Target, a cupin-superfamily mannose-6-phosphate isomerase from Bacillota: MNRMSDITDCGPEPFVVNIDKVTKQNQNYRTTLWTGKHLQLTLMSIPSGGDIGLEMHPDVDQFIRVEDGVGIVQMGSSKDKLDYQRNVDSQYAIFVPAGTWHNVINIGNRPLKVYTIYAPPHHPKGTVHATKQAAQKSHD

Starting binder, a nanobody: EVQLVESGGGLVQPGRSLTLSCAASGFTVSKYVMGWYRQAPGKQRELVAAILGENTGYADSVKGRFTISRDNAKNSIYLQMNSLRPEDTALYYCAALFPNEQKAYWGQGTQVTVSS

In silico complex, binder last:
């Protein structure tokens, strides 16, 4: 069974899933799982030594949940003042308010498996980025 | 070229202390996530401690016993290991994380053996 073909964006229809299972099965850097009117859930797999990328969303609150792996979360008022830093691993939740600079770095020796909720939706429905490089070339 | 060279391993008795050093070249340690990892025979490599800026993080099994530190002038990181136990026996690796390259660089490792 091809793992990449088993995950598709099922929004905006009613949908129930074992989120831990699908998050750990995801092999893409980013893939949307459910896109609705008011929120969007994406799955992410971040390679060892990699990151989500330092960014800020002026109009979007973001929730990140770690299902497997070990990371450092950074947040702050500017890209040069990331004063809020915490270690995270399985079962940790990260809340990123709109307008907050943030990053999550994988400091473990395994892929960091997270899911992310954007409110409101941020990526086009059905977005798949196999790598961070693919995400950086995309204008989504 | 990025290079990491670990030193300071050895044979020690349970309850004693040991300090590991990692000298880095080809990059500035203060600008990157640096970490200590270990691999015991037959086990997967695991995180021991990491440092970025003023923040440090530790595996649960070593909290309160091990301390990671950085010396910017020597471009080095250290692992102070106190109250050593037989289960701390492993090959210890220094690593530098390069997020823009989505990869980590590793040293060759230094052996720590804790036995009576």
């Amino acid at each position: 069974m091809n793992r990449m073909s088993d995950i598709t964006d099922c929004g905006p229809e009613p949908f129930v899933v074992n989120i831990d299972k699908v998050t750990k099965q995801n092999q893409n850097y980013r893939t949307t799982l459910w896109t609705g009117k008011h929120l969007q859930l994406t799955l992410m797999s971040i390679p060892s030594g990699g990151d989500i990328g330092l960014e800020m969303h002026p109009d979007v609150d973001q929730f990140i949940r770690v299902e497997d792996g070990v990371g450092i979360v950074q947040m702050g008022s500017s890209k040069d003042k990331l004063d809020y830093q915490r270690n995270v691993d399985s079962q940790y939740a990260i809340f990123v308010p709109a307008g907050t600079w943030h990053n999550v770095i994988n400091i473990g020796n395994r892929p960091l498996k997270v899911y992310t909720i954007y409110a409101p939706p941020h990526h086009p429905k059905g977005t798949v980025h196999a790598t961070k490089q693919a995400a950086q070339k995309s204008h989504d | 070229e990025v290079q990491l060279v670990e030193s300071g391993g050895g044979l020690v008795q349970p309850g004693r202390s040991l300090t590991l050093s990692c000298a880095a070249s080809g990059f500035t340690v203060s600008k990157y996530v640096m970490g200590w990892y270990r691999q015991a025979p037959g086990k997967q490599r695991e995180l021991v401690a990491a440092i970025l800026g003023e923040n440090t993080g530790y595996a649960d099994s070593v909290k309160g016993r091990f301390t990671i530190s950085r010396d910017n002038a020597k471009n080095s990181i250290y692992l102070q290991m106190n109250s050593l136990r037989p289960e701390d026996t492993a090959l210890y690796y220094c690593a530098a994380l390069f997020p823009n390259e989505q990869k980590a660089y590793w040293g060759q490792g230094t052996q720590v053996t804790v036995s009576s």

The site combines target strands carrying I72, Q74, Q85, N87 and I105, loops carrying G49, G50, D51, I107 and N109, and a helix bearing K132. Numbering runs sequentially along each chain, without an antibody scheme.

Initially, binder Y37, L47 and L97 gather around target I107, and binder V33 rests on target I105. In the binder's CDR2, L52 meets target Q74 and N55 meets target Q85, while CDR3 follows the target's G49 loop. Every structure and binding outcome here is computed, and none is measured. Each mutant is compared with the best design so far, called the parent sequence.

## Mutant 1

Do F98S, N100H and A104T strengthen or weaken the complex with the target?

They are predicted to weaken it. In the parent sequence these CDR3 residues only graze the surface: F98 near target G49, N100 near target K132 and Q133, and A104 near target S48 and G49. The mutant cannot be placed reliably, and such light contacts do not explain the loss. The mutations are dropped.

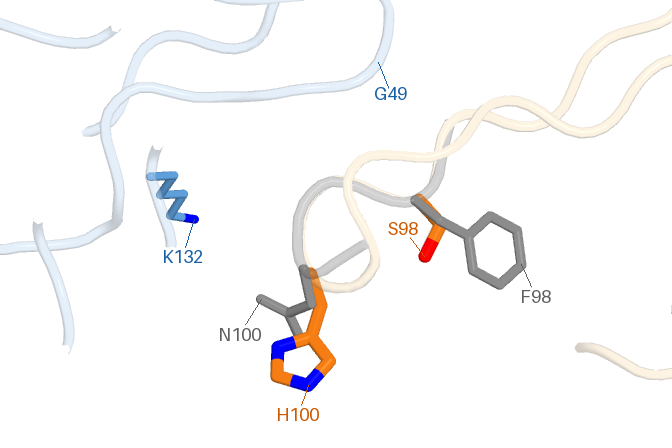
Binder N100H and F98S near target G49 and K132, with old side chains gray, new ones orange and target residues blue. In every panel, a dashed line is a polar contact in that particular model; the discussion ignores those that don't recur across predictions.

## Mutant 2

Is G57N with L97Q and P99Y a gain-of-affinity combination?

No, predicted affinity is about unchanged, so the parent sequence stays. Binder position 97 lets go of target G49 and I107, but N57 reaches target V70 and I107, and Y99 spreads over target G49, G50, D51 and I105. The pose shifts, and binder Y37 and L47 lose their packing against target I107. Gains and losses plausibly cancel.

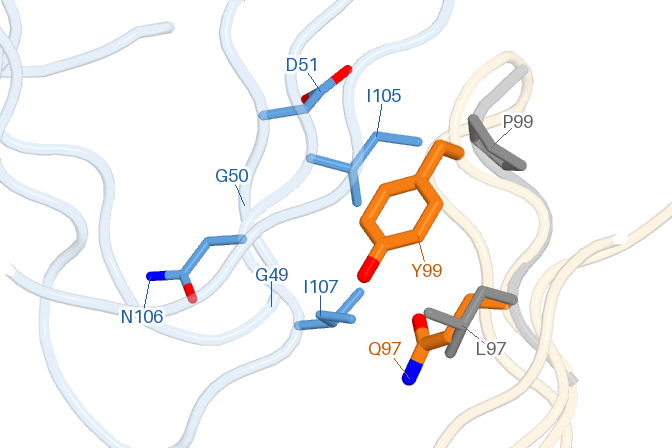
Binder P99Y and L97Q near target G49, D51, I105 and I107, with the old binder overlaid on the new pose.

## Mutant 3

Do L52I and L97K bring about stronger binding than that of the parent sequence?

No, modelled binding weakens, and neither is kept. Binder L52 originally lies against target Q74, and L97 against target G49 and I107. The mutant has no dependable pose. A charged lysine probably suits that nonpolar patch poorly, though the altered branching at binder position 52 could also matter.

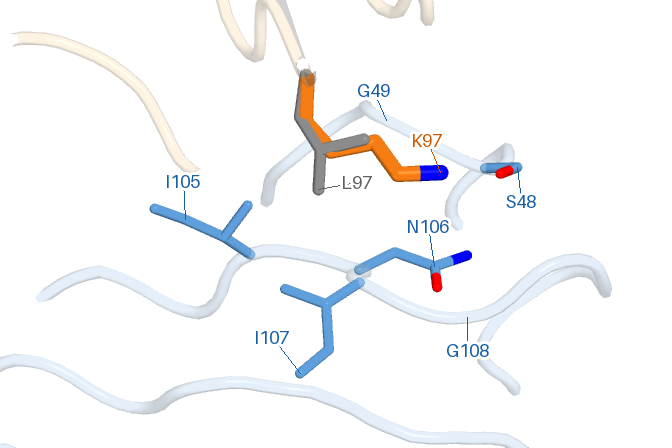
Binder L97K, overlaid on the earlier pose, near target G49, I105 and I107.

## Mutant 4

Do Q102T and A104G hurt or help binding to the target?

They hurt it in the prediction and are discarded. Binder Q102 contacts target P47, G50 and K132 and hydrogen-bonds to target D51. Threonine has less reach, and glycine at binder position 104 may loosen CDR3. Without a trustworthy structure for the mutant, neither effect can be singled out.

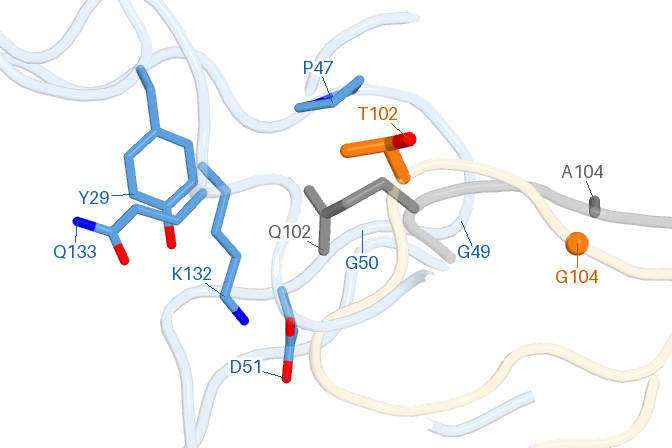
Binder Q102T and A104G near target P47, G50, D51 and K132.

## Mutant 5

Is the complex strengthened or weakened by F98W and A104L?

The computed complex is weakened, so the parent sequence stands. Both mutations enlarge binder residues that only skim the target around G49. The extra bulk might crowd that loop or reshape CDR3, but no reliable pose is available to show it.

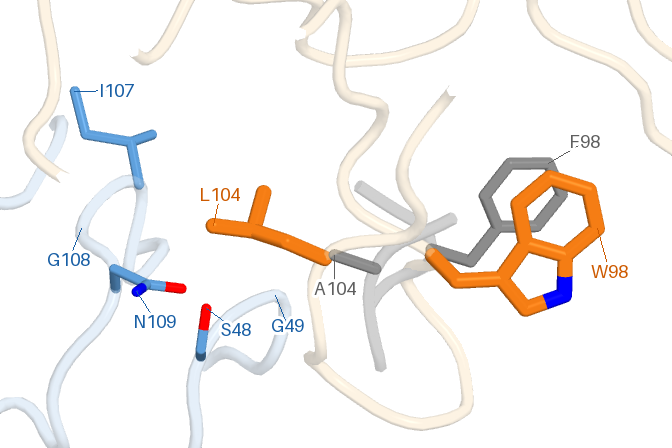
Binder A104L and F98W, overlaid on the earlier pose, near target S48, G49 and I107.

## Mutant 6

Do N55S, Q102W and K103Q yield a gain in affinity?

No, they reduce predicted affinity and are set aside. Binder N55 hydrogen-bonds to target Q85 and Q102 to target D51, while K103 brushes the target's G49 loop. Serine shortens one polar side chain, and tryptophan replaces another with a large ring that may be hard to accommodate. The new contacts are too uncertain to assign a cause.

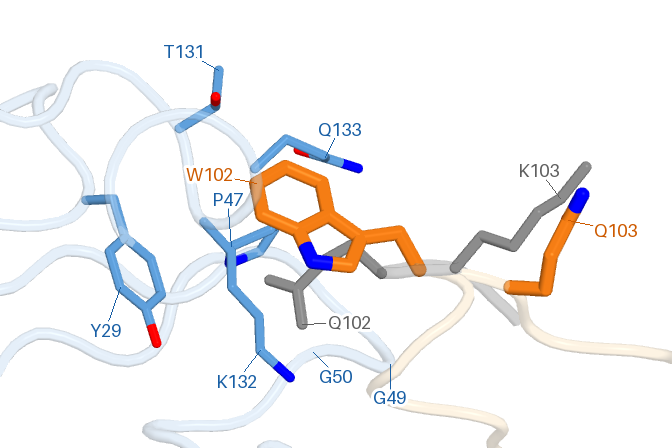
Binder Q102W and K103Q near target P47, G49, G50 and K132.

## Mutant 7

Does combining T56E, L97N and Q102H give stronger binding than the parent sequence has?

No, binding is expected to weaken, and nothing carries forward. Binder T56 is only just in touch with target N87, whereas L97 and Q102 sit in the interface. Losing leucine's nonpolar contact with target I107 is a plausible cost, but the mutations come together and give no convincing pose.

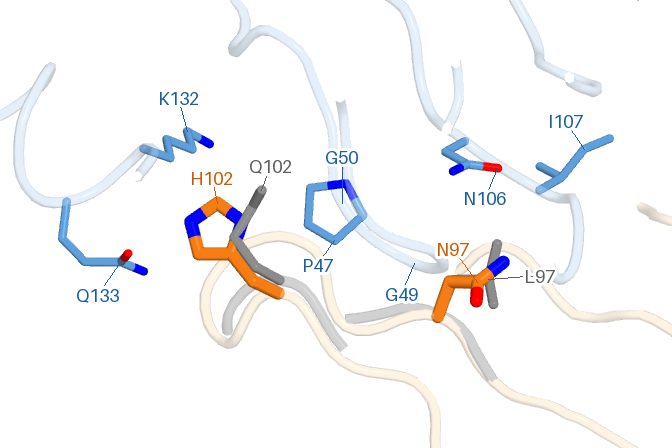
Binder Q102H and L97N, overlaid on the earlier pose, near target G49, I107 and K132.

## Mutant 8

Would V33I, T56L and K103L hurt or help binding?

They are predicted to hurt it and are not retained. Binder V33 already meets target I105, so isoleucine may overfill that space. The leucines replace polar binder residues that scarcely reach the target and may find little to bury against. These are inferences, since the mutant's placement is uncertain.

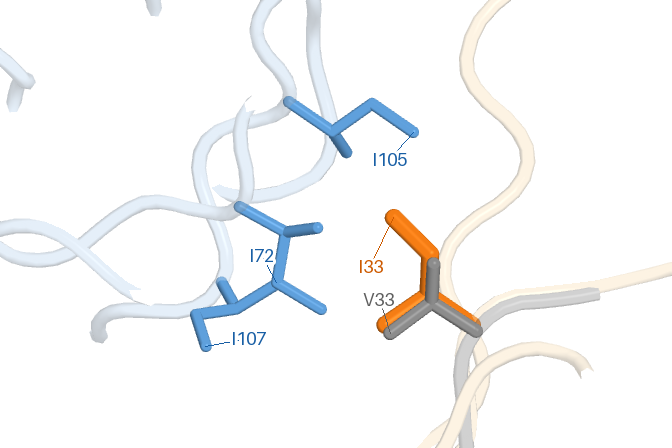
Binder V33I, overlaid on the earlier pose, near target I72, I105 and I107.

## Mutant 9

Do N55H and F98H strengthen or weaken the complex?

They weaken the modelled complex, leaving the parent sequence in place. One histidine replaces the binder amide that hydrogen-bonds to target Q85, and the other puts a more polar ring near target G49. No firm pose emerges, so the contacts cannot say which matters more.

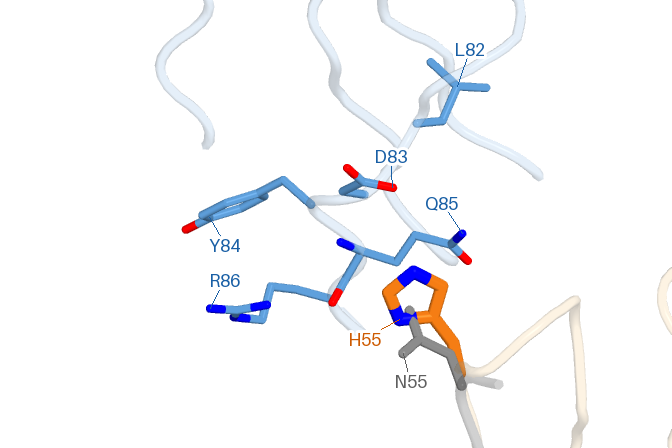
Binder N55H, overlaid on the earlier pose, near target Y84, Q85 and R86.

## Mutant 10

Is G53N with A104T a gain-of-affinity pair?

Yes, predicted affinity improves, and both enter the parent sequence. Binder G53 has no lasting target contact, while N53 just reaches target Q85. Binder T104 grazes target S48 and G49 much as alanine does. An amide beside a glutamine is chemically reasonable, but these small differences neither explain the gain nor credit one mutation.

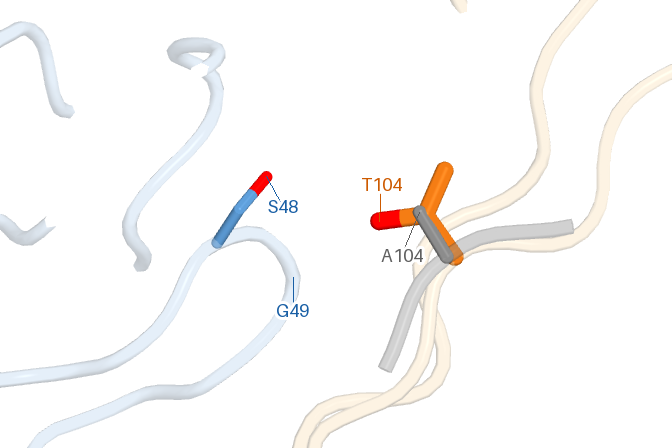
Binder A104T near target S48 and G49.

## Mutant 11

Do V33T, A50G and Y58L bring about stronger binding than that of the parent sequence?

No, computed binding is far weaker, and all are dropped. Binder V33 now rests on target I72 and I105, where threonine's hydroxyl would probably be poorly satisfied. Binder A50 lightly touches target I72 and I107, and Y58 grazes target N87, so trimming them may also remove support. The mutant has no credible pose to confirm either idea.

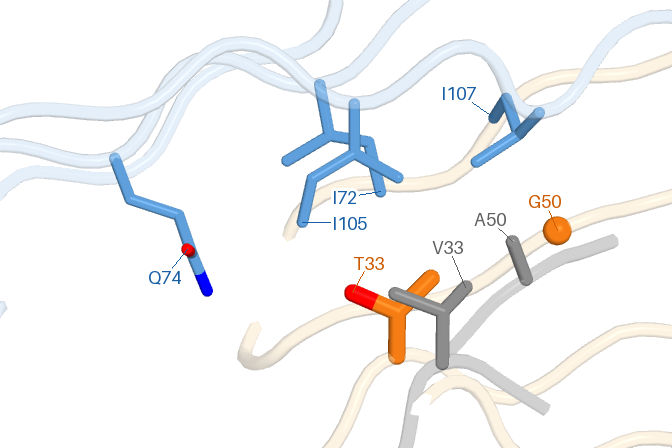
Binder V33T and A50G near target I72, I105 and I107.

## Mutant 12

Do N55V, G57N and N100D hurt or help binding to the target?

They help in the prediction, and all join the parent sequence. Binder V55 preserves the packing against target Q85. Where glycine hardly reaches target N87, binder N57 hydrogen-bonds to it and lies against both it and target I107. Binder D100 brings a negative charge close to target D51, a possible penalty. The new contacts at position 57 offer the likeliest explanation, although no mutant isolates them.

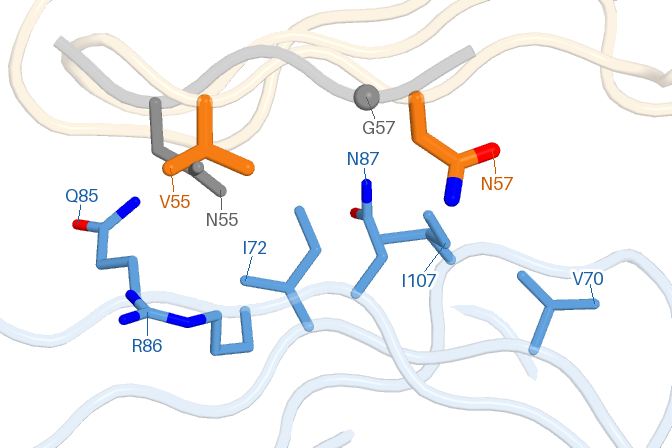
Binder N55V and G57N near target Q85, N87 and I107.

## Mutant 13

Does L97Q alone strengthen or weaken the complex?

It greatly weakens the predicted complex, so leucine stays. Binder Q97 still meets target I107 and gains a hydrogen bond to the backbone of target N106. However, its packing on target G49 disappears, as does the backbone hydrogen bond between binder P99 and target K132. The new bond apparently cannot repay the cost of burying a polar group. In mutant 2, the accompanying mutations and shifted pose may have masked that cost.

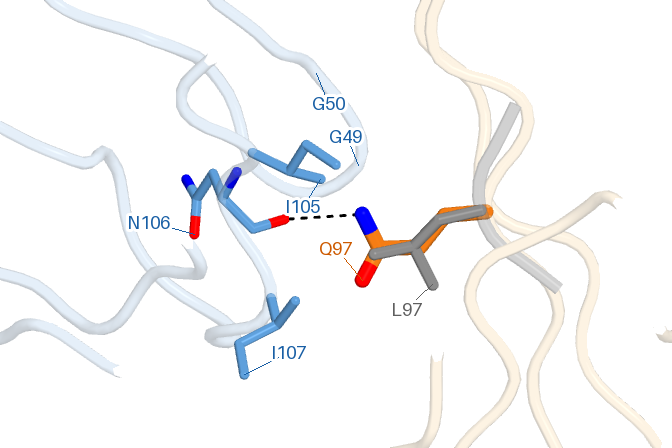
Binder L97Q near target G49, N106 and I107.

## Mutant 14

Is L52K a gain-of-affinity substitution?

No, it sharply reduces modelled affinity and is discarded. Binder L52 nestles among target I72, Q74 and Q85, whereas lysine merely brushes target I105. The pose shifts: binder V33 trades target I105 for G49, binder N53 loses a hydrogen bond to target Q85, and binder P99 leaves target D51. Leucine seems to seat CDR2 in a way that a flexible, charged side chain cannot.

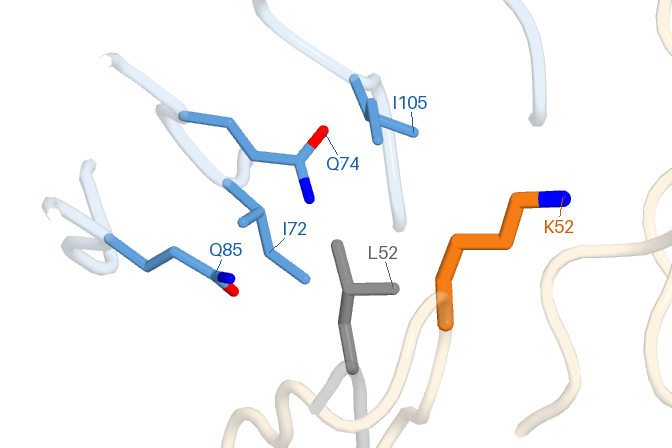
Binder L52K near target I72, Q74, Q85 and I105.

## Mutant 15

Does Q102G bring about stronger binding than that of the parent sequence?

Yes, stronger binding is predicted, and G102 is carried forward. By this stage binder Q102 packs only against target K132. Glycine gives that up, and the backbone hydrogen bond between binder P99 and target K132 also goes. The contacts therefore do not explain the gain; perhaps glycine lets CDR3 adopt a less strained shape.

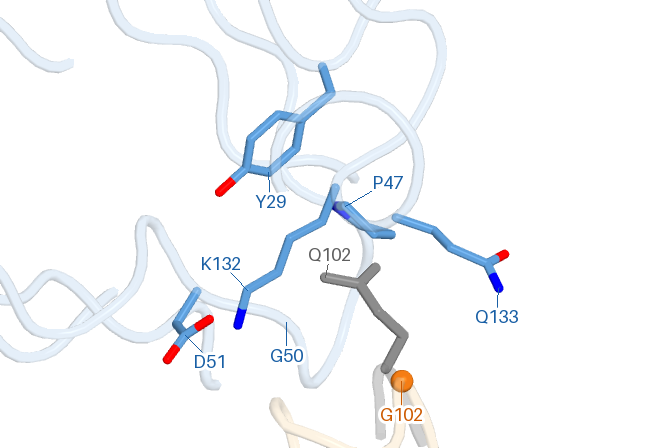
Binder Q102G near target G50, D51 and K132.

## Mutant 16

Would V33L, N53H and T104H hurt or help binding?

They hurt predicted binding badly and are not kept. Binder V33 fits against target I105 and I107, N53 lies on target Q85, and T104 skims target G49. Every replacement is larger, which suggests crowding, but the mutant cannot be positioned well enough to locate a clash.

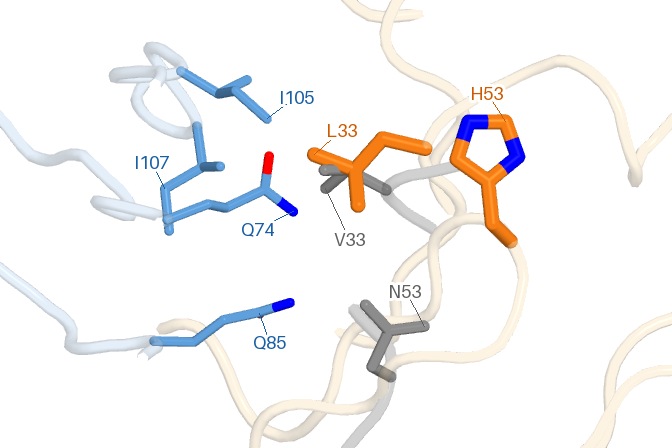
Binder V33L and N53H near target Q74, Q85, I105 and I107.

## Mutant 17

Does A50V strengthen or weaken the complex with the target?

It weakens the computed complex, so alanine stays. Binder A50 only grazes target I107, while valine packs against it. The added contact does not account for the loss. With several binder side chains already around target I107, a branched residue may crowd its neighbours.

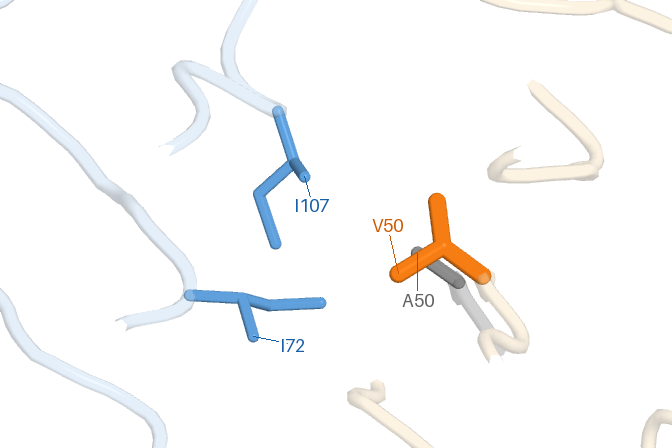
Binder A50V near target I72 and I107.

## What the predictions favor

The best design is mutant 15, which carries G53N, N55V, G57N, N100D, Q102G and A104T. It is predicted to bind far better than the starting nanobody, with moderate confidence in the modelled interface.

Its sequence: EVQLVESGGGLVQPGRSLTLSCAASGFTVSKYVMGWYRQAPGKQRELVAAILNEVTNYADSVKGRFTISRDNAKNSIYLQMNSLRPEDTALYYCAALFPDEGKTYWGQGTQVTVSS

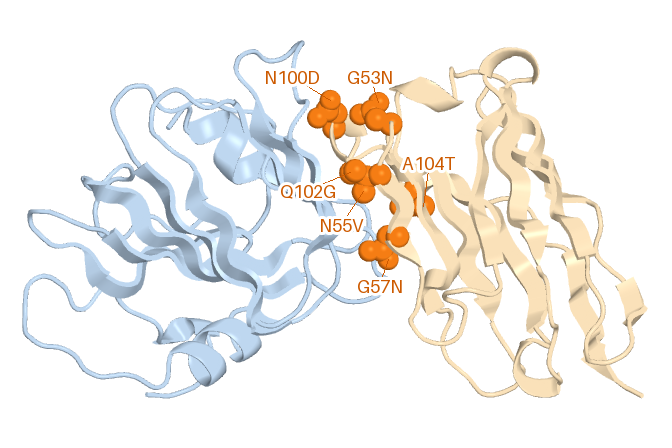
The whole final complex, with the target pale blue, the binder pale orange and side chains that differ from the start as orange spheres.

The predictions favor a closely fitted, mostly nonpolar center over target I72, I105 and I107. The binder supplies valine at 33, leucines at 47, 52 and 97, and a small alanine at 50. Single mutations give the clearest warnings: avoid lysine at 52, glutamine at 97 and extra bulk at 50. Larger or more polar residues at 33 also fare poorly, though only tested in combinations.

Polar contacts surround that center. Binder framework residues Y37 and R45 make backbone hydrogen bonds with target I107 and N109, respectively. In CDR2, modestly sized N53 and V55 cover target Q85, while T56 and N57 hydrogen-bond with target N87. In CDR3, P99 rests on target G50 and D51, and D100 forms a salt bridge with target K132 despite the nearby target D51.

With those features in place, the predictions prefer glycine to glutamine at binder position 102, and they give little support to added bulk along the edge of CDR3. They favor preserving the nonpolar fit and placing compact polar side chains where the target offers a partner.